Scientist: The target is the pentacotripeptide-repeat region of a PRORP domain-containing protein from Malus baccata: MLRKDFRPECSTTDVLIQGLCDASRALEALNIMRGATIDFGFRSTEKSYENLIRGLCEDEKLEEVLKLQAKMVGKRFKPNSEVYNAFISGYMKQGNKEVAERLKIEMLDA

The starting nanobody, numbered sequentially along its chain, is: QVQLVESGGGLVQAGGSLRLSCAASGRTFSTYSMGWFRQAQGKEREFVATILALTGLTYYTNSVKGRFTISRDDATNTVYLQMNSLKPEDTAIYYCAAAERLLLFNVVSEDYYDYWGQGTQVTVSS

In silico complex, binder last:
Amino acid sequence: MLRKDFRPECSTTDVLIQGLCDASRALEALNIMRGATIDFGFRSTEKSYENLIRGLCEDEKLEEVLKLQAKMVGKRFKPNSEVYNAFISGYMKQGNKEVAERLKIEMLDA
Amino acid sequence: QVQLVESGGGLVQAGGSLRLSCAASGRTFSTYSMGWFRQAQGKEREFVATILALTGLTYYTNSVKGRFTISRDDATNTVYLQMNSLKPEDTAIYYCAAAERLLLFNVVSEDYYDYWGQGTQVTVSS
């Protein structure tokens, strides 16, 4: 039977996003999250944003990470050490030691 | 240690334009996220716009989208707010604010901004 009106639940989408990010397929996860938001009105959880930030940094997609950060700017999201370490790693891979060092200090002062 | 000085406020008729300036001193401007807040008489101070450090990405409160533009000039350590199509509801004291935090996720909360200017008055007559 064809399911024409399927709507993914938040927890189901979060698990899929986490799995793709863990498999170094973070850009696919981002596209799925965008599609779920547009097609079904799904609102992403804090955990999905954390996984996307980590996965995109690991996949060296830092500009996508920064765009995603801007989308979270109006949300009550509090970055943890995992998120900070993802940004630190991303800037180190870019060769921007100064920003990475400031992020390390910022994480410890929190 | 960082001082912020706003200018460019004044009286303008509805439909008019103003450009606010905020000169920053004392520190490397380019590593701070910069924002504008406003406070109408008798009301709480509210978020208007921010421009993020590092990327230059911008965020606006809904009531000003399409009318206001935040920008920065790192050569002069200045942030601007271009305000077009002004309405009487835009009448307020406008404050420039700066955040040291590089990962600024809650730009609407005053608590995340470390440095504040003294404010400049904008009055829009009908």

Colleague: All structures and changes in binding here are computed, not measured.

Scientist: Would ordering L to I at position 54, L to Y at 57 and R to G at 101 give me a better binder?

Colleague: No, a far worse one, by prediction. In CDR2, L54 and L57 rest against the target's V99 and K67, while R101 in CDR3 meets its E106. The variant cannot be placed reliably, so no single replacement can be blamed.

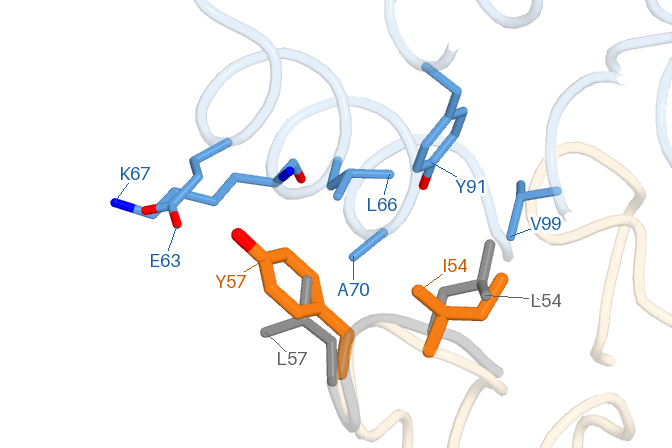
Positions 54 (L to I) and 57 (L to Y) laid onto the earlier pose, with old side chains gray, new ones orange and target residues, including L66, K67 and V99, blue. These views use one predicted model apiece and draw its polar contacts as dashes; a bond that most other predictions lack is treated as absent in the text.

Scientist: Are Y to L at position 59, L to V at 103 and F to H at 105 predicted to strengthen or weaken binding?

Colleague: To weaken it. Position 59 still touches the target's V73, but the shorter V103 no longer reaches the target's own L103. H105 gives up phenylalanine's contacts with target Q69 and M72 and hydrogen-bonds to the F77 backbone. Reduced nonpolar contact may be the cost.

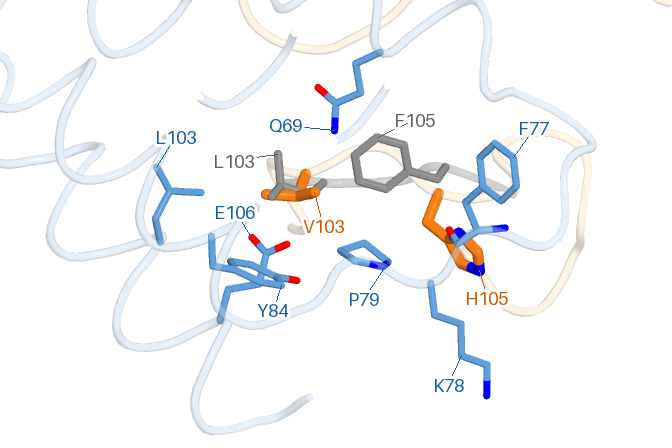
L to V at 103 and F to H at 105, near target Q69, F77, Y84 and L103.

Scientist: Is the design with T to N at position 31 and R to N at 101 worse at binding than the best design so far?

Colleague: Yes, far worse in the prediction. T31 in CDR1 hydrogen-bonds to the target's R102, and R101 lies against its E106. No dependable pose emerges with the asparagines, leaving the cause open.

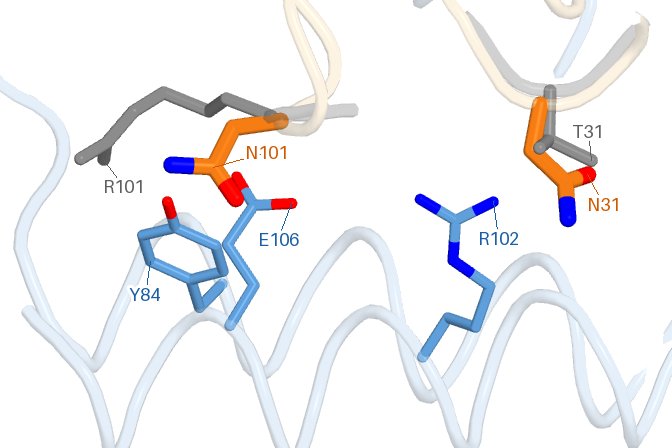
T to N at 31 and R to N at 101, laid onto the earlier pose beside target R102 and E106.

Scientist: How would you tag L to G at position 103 with F to D at 105: better, worse or tie?

Colleague: Worse by a wide predicted margin, with no trustworthy pose. The binder's L103 nestles against target Y84, F87 and L103, and F105 covers Q69, M72, F77 and P79. Removing one side chain and charging the other probably undermines this largely hydrophobic contact.

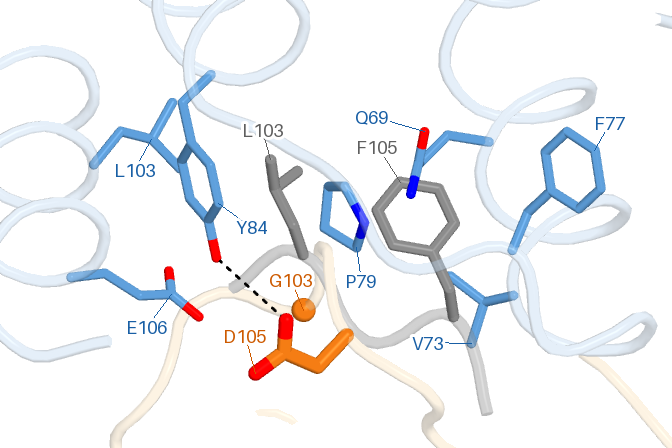
L to G at 103 and F to D at 105, with target F77, P79, Y84 and L103.

Scientist: Does F to V at position 105 with V to L at 107 sacrifice binding strength?

Colleague: No, predicted strength is preserved. V105 only grazes the target's V73, and L107 loses the hold that valine had on it. The pose shifts, however, bringing binder L54 against L66 and binder L103 against Q69, which may compensate.

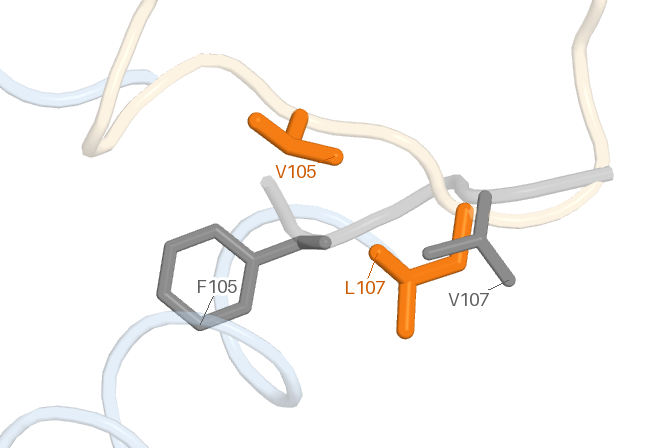
F to V at 105 and V to L at 107, with the old binder laid onto the new pose.

Scientist: What is the verdict on T to L at position 31: tighter, looser or the same?

Colleague: Tighter, as modelled. Threonine offers a hydrogen bond to the target's R102. Leucine bonds to R102 through the backbone and also lies along E98 and R102. Charged residues have nonpolar stems, which plausibly suit it. This becomes the best design so far.

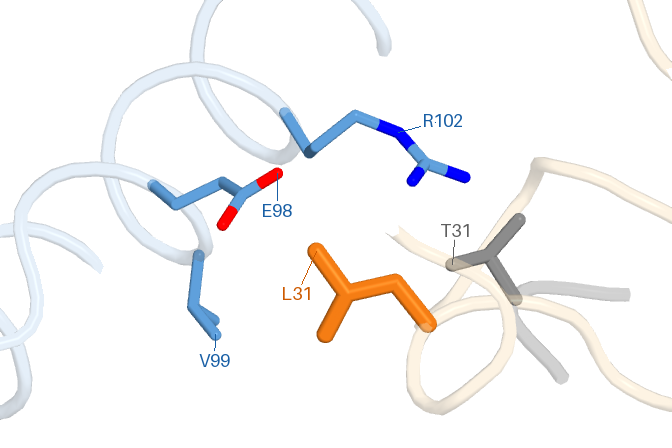
T to L at 31, beside target E98, V99 and R102.

Scientist: Would ordering Y to K at position 32 improve on that?

Colleague: No, it is predicted to be worse. Y32 only brushes the target's R102, and lysine finds no lasting partner. The pose moves, separating binder L31 from E98 and L54 from V99, and breaking E100's backbone bond to R102. Tyrosine may support the loop, or a positive charge may be unwelcome near arginine.

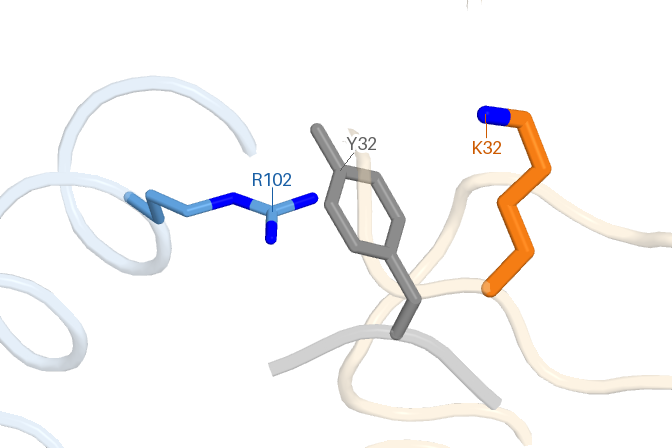
Y to K at 32, near target R102.

Scientist: Does L to Q at position 31 strengthen or weaken predicted binding?

Colleague: It weakens it. Glutamine keeps the backbone bond and the contact with the target's R102, but loses E98, and the pose shifts. Like the threonine comparison, this suggests a preference for a nonpolar side chain.

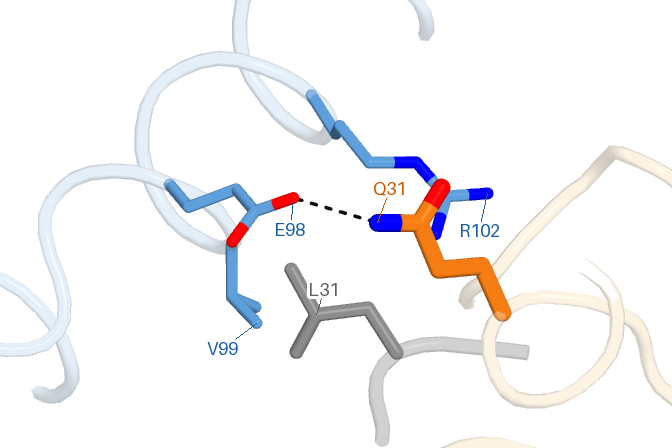
L to Q at 31, with target E98, V99 and R102.

Scientist: Is L to I at position 103 with F to E at 105 worse than the best design so far?

Colleague: Yes, far worse by prediction. Isoleucine retains leucine's contacts and adds target Q69. F105 merely skims V73 in the current pose, whereas glutamate meets K78 and P79 and makes a backbone bond with G74. Binder R101 gains a salt bridge to E106, while L54 leaves V99. These contacts don't explain so large a drop.

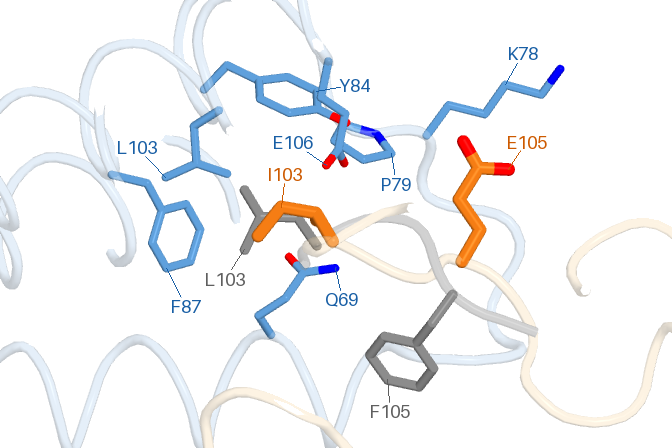
L to I at 103 and F to E at 105, with target K78, P79, Y84 and F87.

Scientist: Better, worse or tie for L to F at position 54?

Colleague: Worse, the predictions say. Leucine here fits among the target's L66, Y91 and V99, but phenylalanine keeps only V99. Binder L57 picks up L66, while L31 loses E98. The rigid ring seems a poorer fit for this hydrophobic patch.

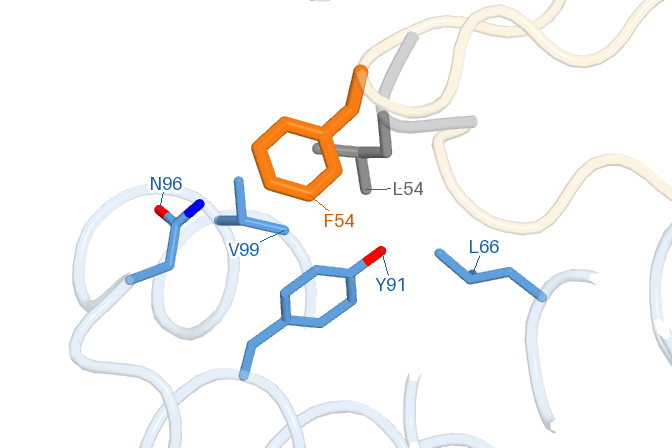
L to F at 54, among target L66, Y91 and V99.

Scientist: Do L to F at position 54, E to Y at 100 and F to R at 105 together sacrifice strength?

Colleague: Yes, a great deal of predicted strength. F54 again keeps only target V99. Y100 leans on R102 without the backbone bond E100 made, and R105, like phenylalanine, hardly reaches V73. F54 is unfavorable alone, but the shares of the other replacements can't be separated.

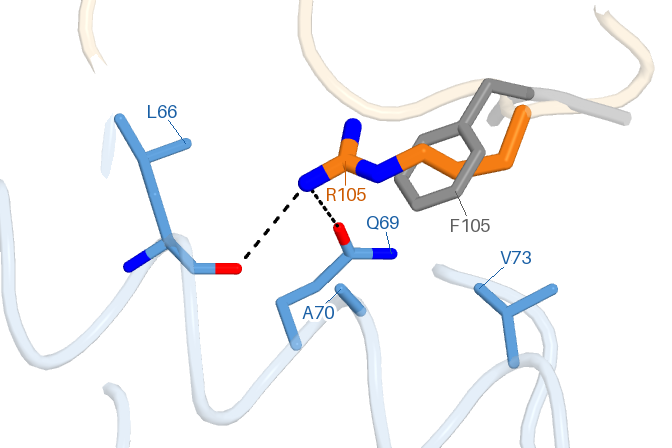
F to R at 105, near target Q69, A70 and V73.

Scientist: Tighter, looser or the same with T to S at position 55, F to P at 105 and V to D at 108?

Colleague: Tighter, by prediction. Serine keeps threonine's contact with target L66. Proline settles against V73, R76 and K78, where phenylalanine only skimmed V73, and may stiffen CDR3. V108 had no stable partner, but aspartate forms a salt bridge with R76. All these replacements carry forward, though this design doesn't isolate any.

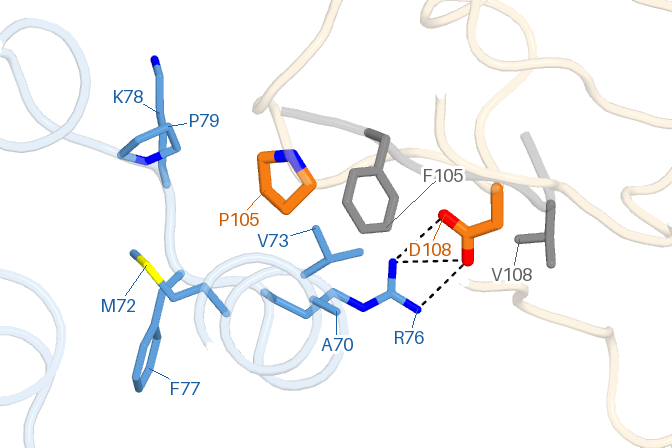
F to P at 105 and V to D at 108, with target V73, R76 and K78.

Scientist: Would ordering L to A at position 57 with L to M at 104 give me a better binder than I have now?

Colleague: Yes, a better predicted binder. Alanine mostly withdraws from the target's A70, which leucine touched. Methionine repeats leucine's contacts with K78, P79 and E106, including the backbone bond to E106. Binder R101 regains E106, while L31 and L102 stop resting against R102. The contacts offer no clear reason for the gain, but both replacements are kept.

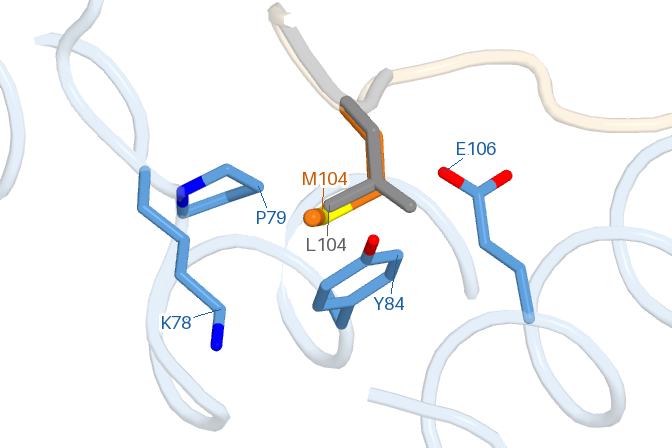
L to M at 104, beside target K78, P79 and E106.

Scientist: Is D to V at position 108 predicted to strengthen or weaken binding?

Colleague: To weaken it greatly. The salt bridge to the target's R76 disappears, and valine finds nothing in its place. Backbone bonds from binder L31 to R102 and from binder L103 to Q69 also go. This lone reversal shows that aspartate matters, probably by anchoring CDR3 through charge pairing.

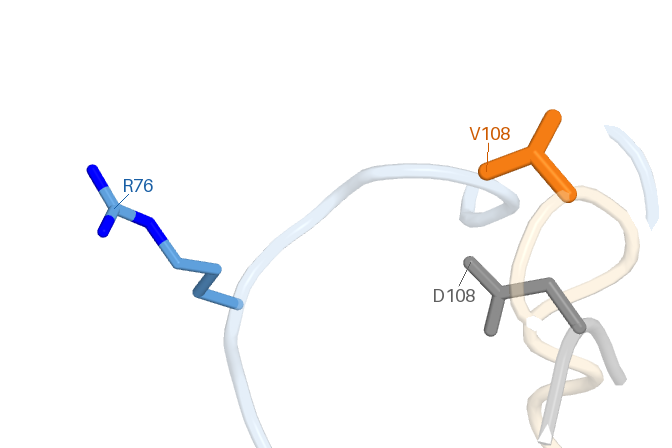
D to V at 108, near target R76.

Scientist: Is M to L at position 104 worse than the best design so far?

Colleague: No, they're comparable in the prediction. Both meet target K78, P79 and E106 and make the same backbone bond. That points to alanine at 57 as the likelier source of the earlier gain. Methionine stays.

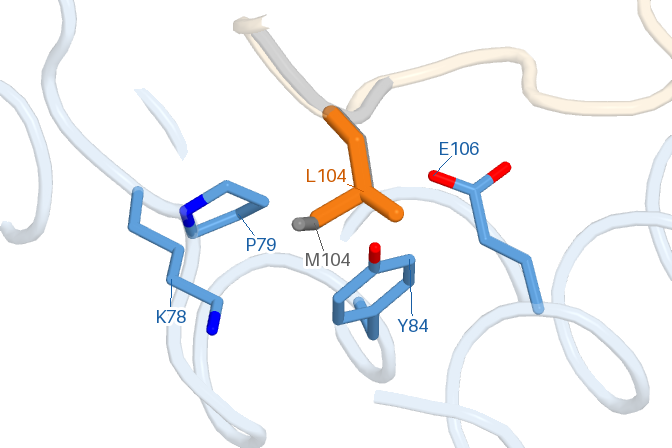
M to L at 104, with target K78, P79 and E106.

Scientist: Which tag fits L to M at position 31 with Y to F at 59?

Colleague: A predicted tie. Methionine keeps target E98 and the backbone bond to R102, and also lies against V99 and R102. Phenylalanine lacks tyrosine's hydroxyl, so it loses the bond to the A70 backbone, but covers V73 and G74. Either both are tolerated or their effects cancel, and neither is kept.

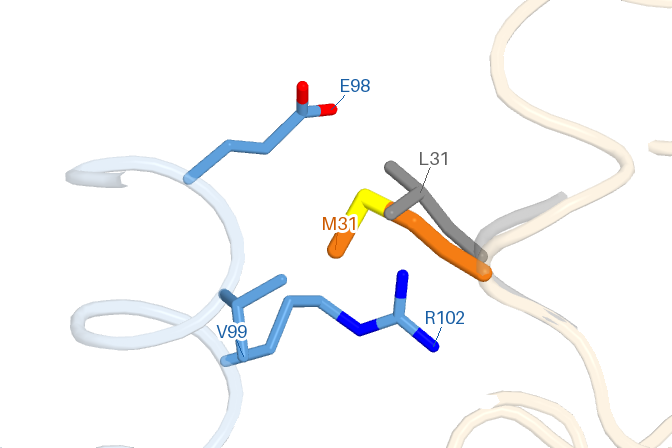
L to M at 31, beside target E98, V99 and R102.

Scientist: Does Y to L at position 59 with R to N at 101 sacrifice strength?

Colleague: No, computed strength holds, and the best design so far stands. L59 loses the bond to target A70 but stays on V73, which binder L52 now joins. Asparagine touches E106 as arginine did. Both replacements appeared in earlier losing designs, so their partners or the different background may have caused those losses.

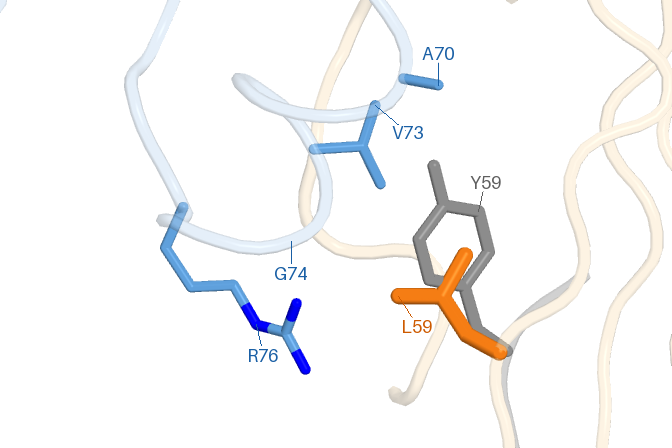
Y to L at 59, near target A70, V73 and G74.

Scientist: What is the verdict on V to W at position 107?

Colleague: Looser, as modelled. Tryptophan keeps valine's contact with target V73 and adds R76, and neighboring binder residues gain contacts too. That doesn't explain the loss, though the large ring might crowd R76, the salt-bridge partner of binder D108.

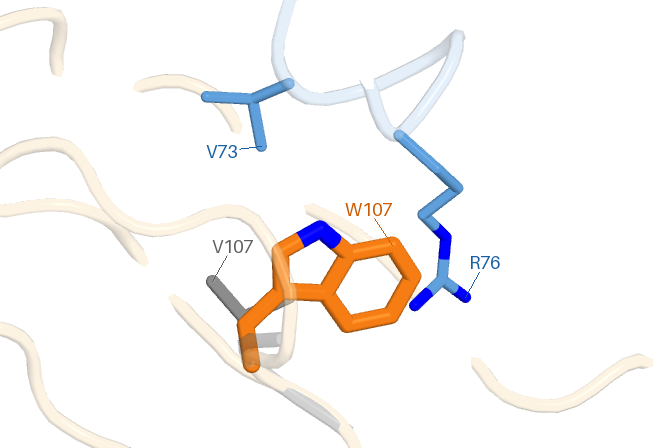
V to W at 107, with target V73 and R76.

Scientist: Would ordering R to N at position 27, L to E at 52 and A to T at 99 give me a better binder?

Colleague: No, a far worse one is expected. Position 27 stays clear of the target, 52 still only grazes the area around V73, and 99 loses its faint touch on R102. Yet binder L103 loses its backbone bond to Q69, and M104 leaves P79. The harm may be indirect, through loop shape or a charge beside a nonpolar surface.

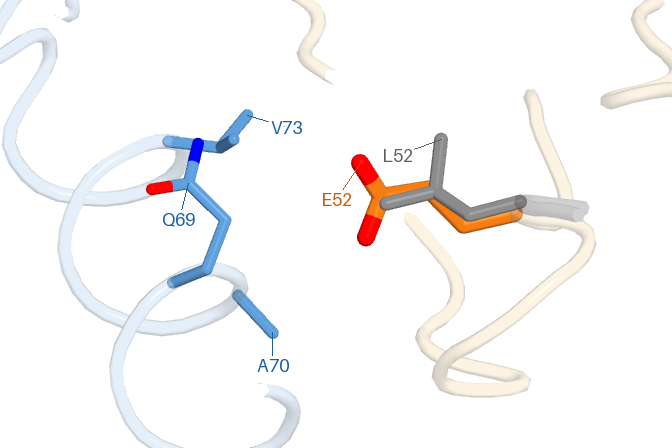
L to E at 52, near target Q69, A70 and V73.

Scientist: Which design is best overall?

Colleague: The one carrying L31, S55, A57, M104, P105 and D108. It is predicted to bind far better than the start, with a confidently modelled interface: QVQLVESGGGLVQAGGSLRLSCAASGRTFSLYSMGWFRQAQGKEREFVATILALSGATYYTNSVKGRFTISRDDATNTVYLQMNSLKPEDTAIYYCAAAERLLMPNVDSEDYYDYWGQGTQVTVSS

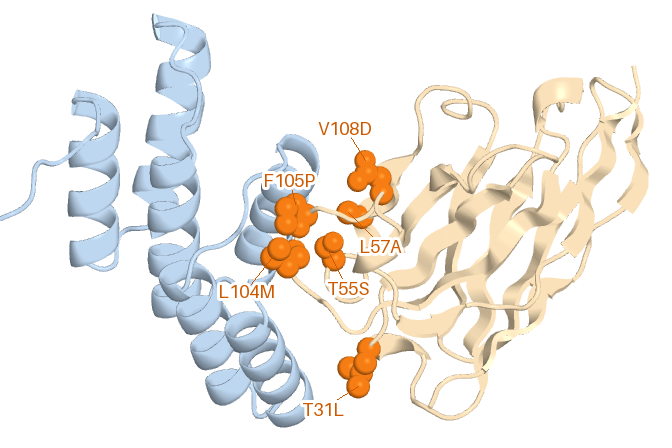
The whole final complex, with the target pale blue, the binder pale orange and side chains that differ from the start as orange spheres.

Scientist: So what does this target want from a binder?

Colleague: The predictions favor an interface carried mainly by CDR3. Leucine at 103 sits against the target's Y84, F87 and L103, methionine or leucine at 104 meets K78 and P79, and the backbone from 102 to 104 hydrogen-bonds to E106. Proline at 105 and a compact valine at 107 cover V73, and aspartate at 108 pairs with R76.

Outside CDR3, they favor leucine or perhaps methionine at 31 beside the target's E98 and R102, tyrosine at 32, leucine at 54 among L66, Y91 and V99, and probably a small residue at 57. Positions 59 and 101 look more forgiving.

They argue against losing the aspartate at 108, polar side chains at 31, lysine at 32, and bulky rings at 54 or 107. Every design with a charge at 105 or a replacement at 103 also fares worse, though always alongside other changes.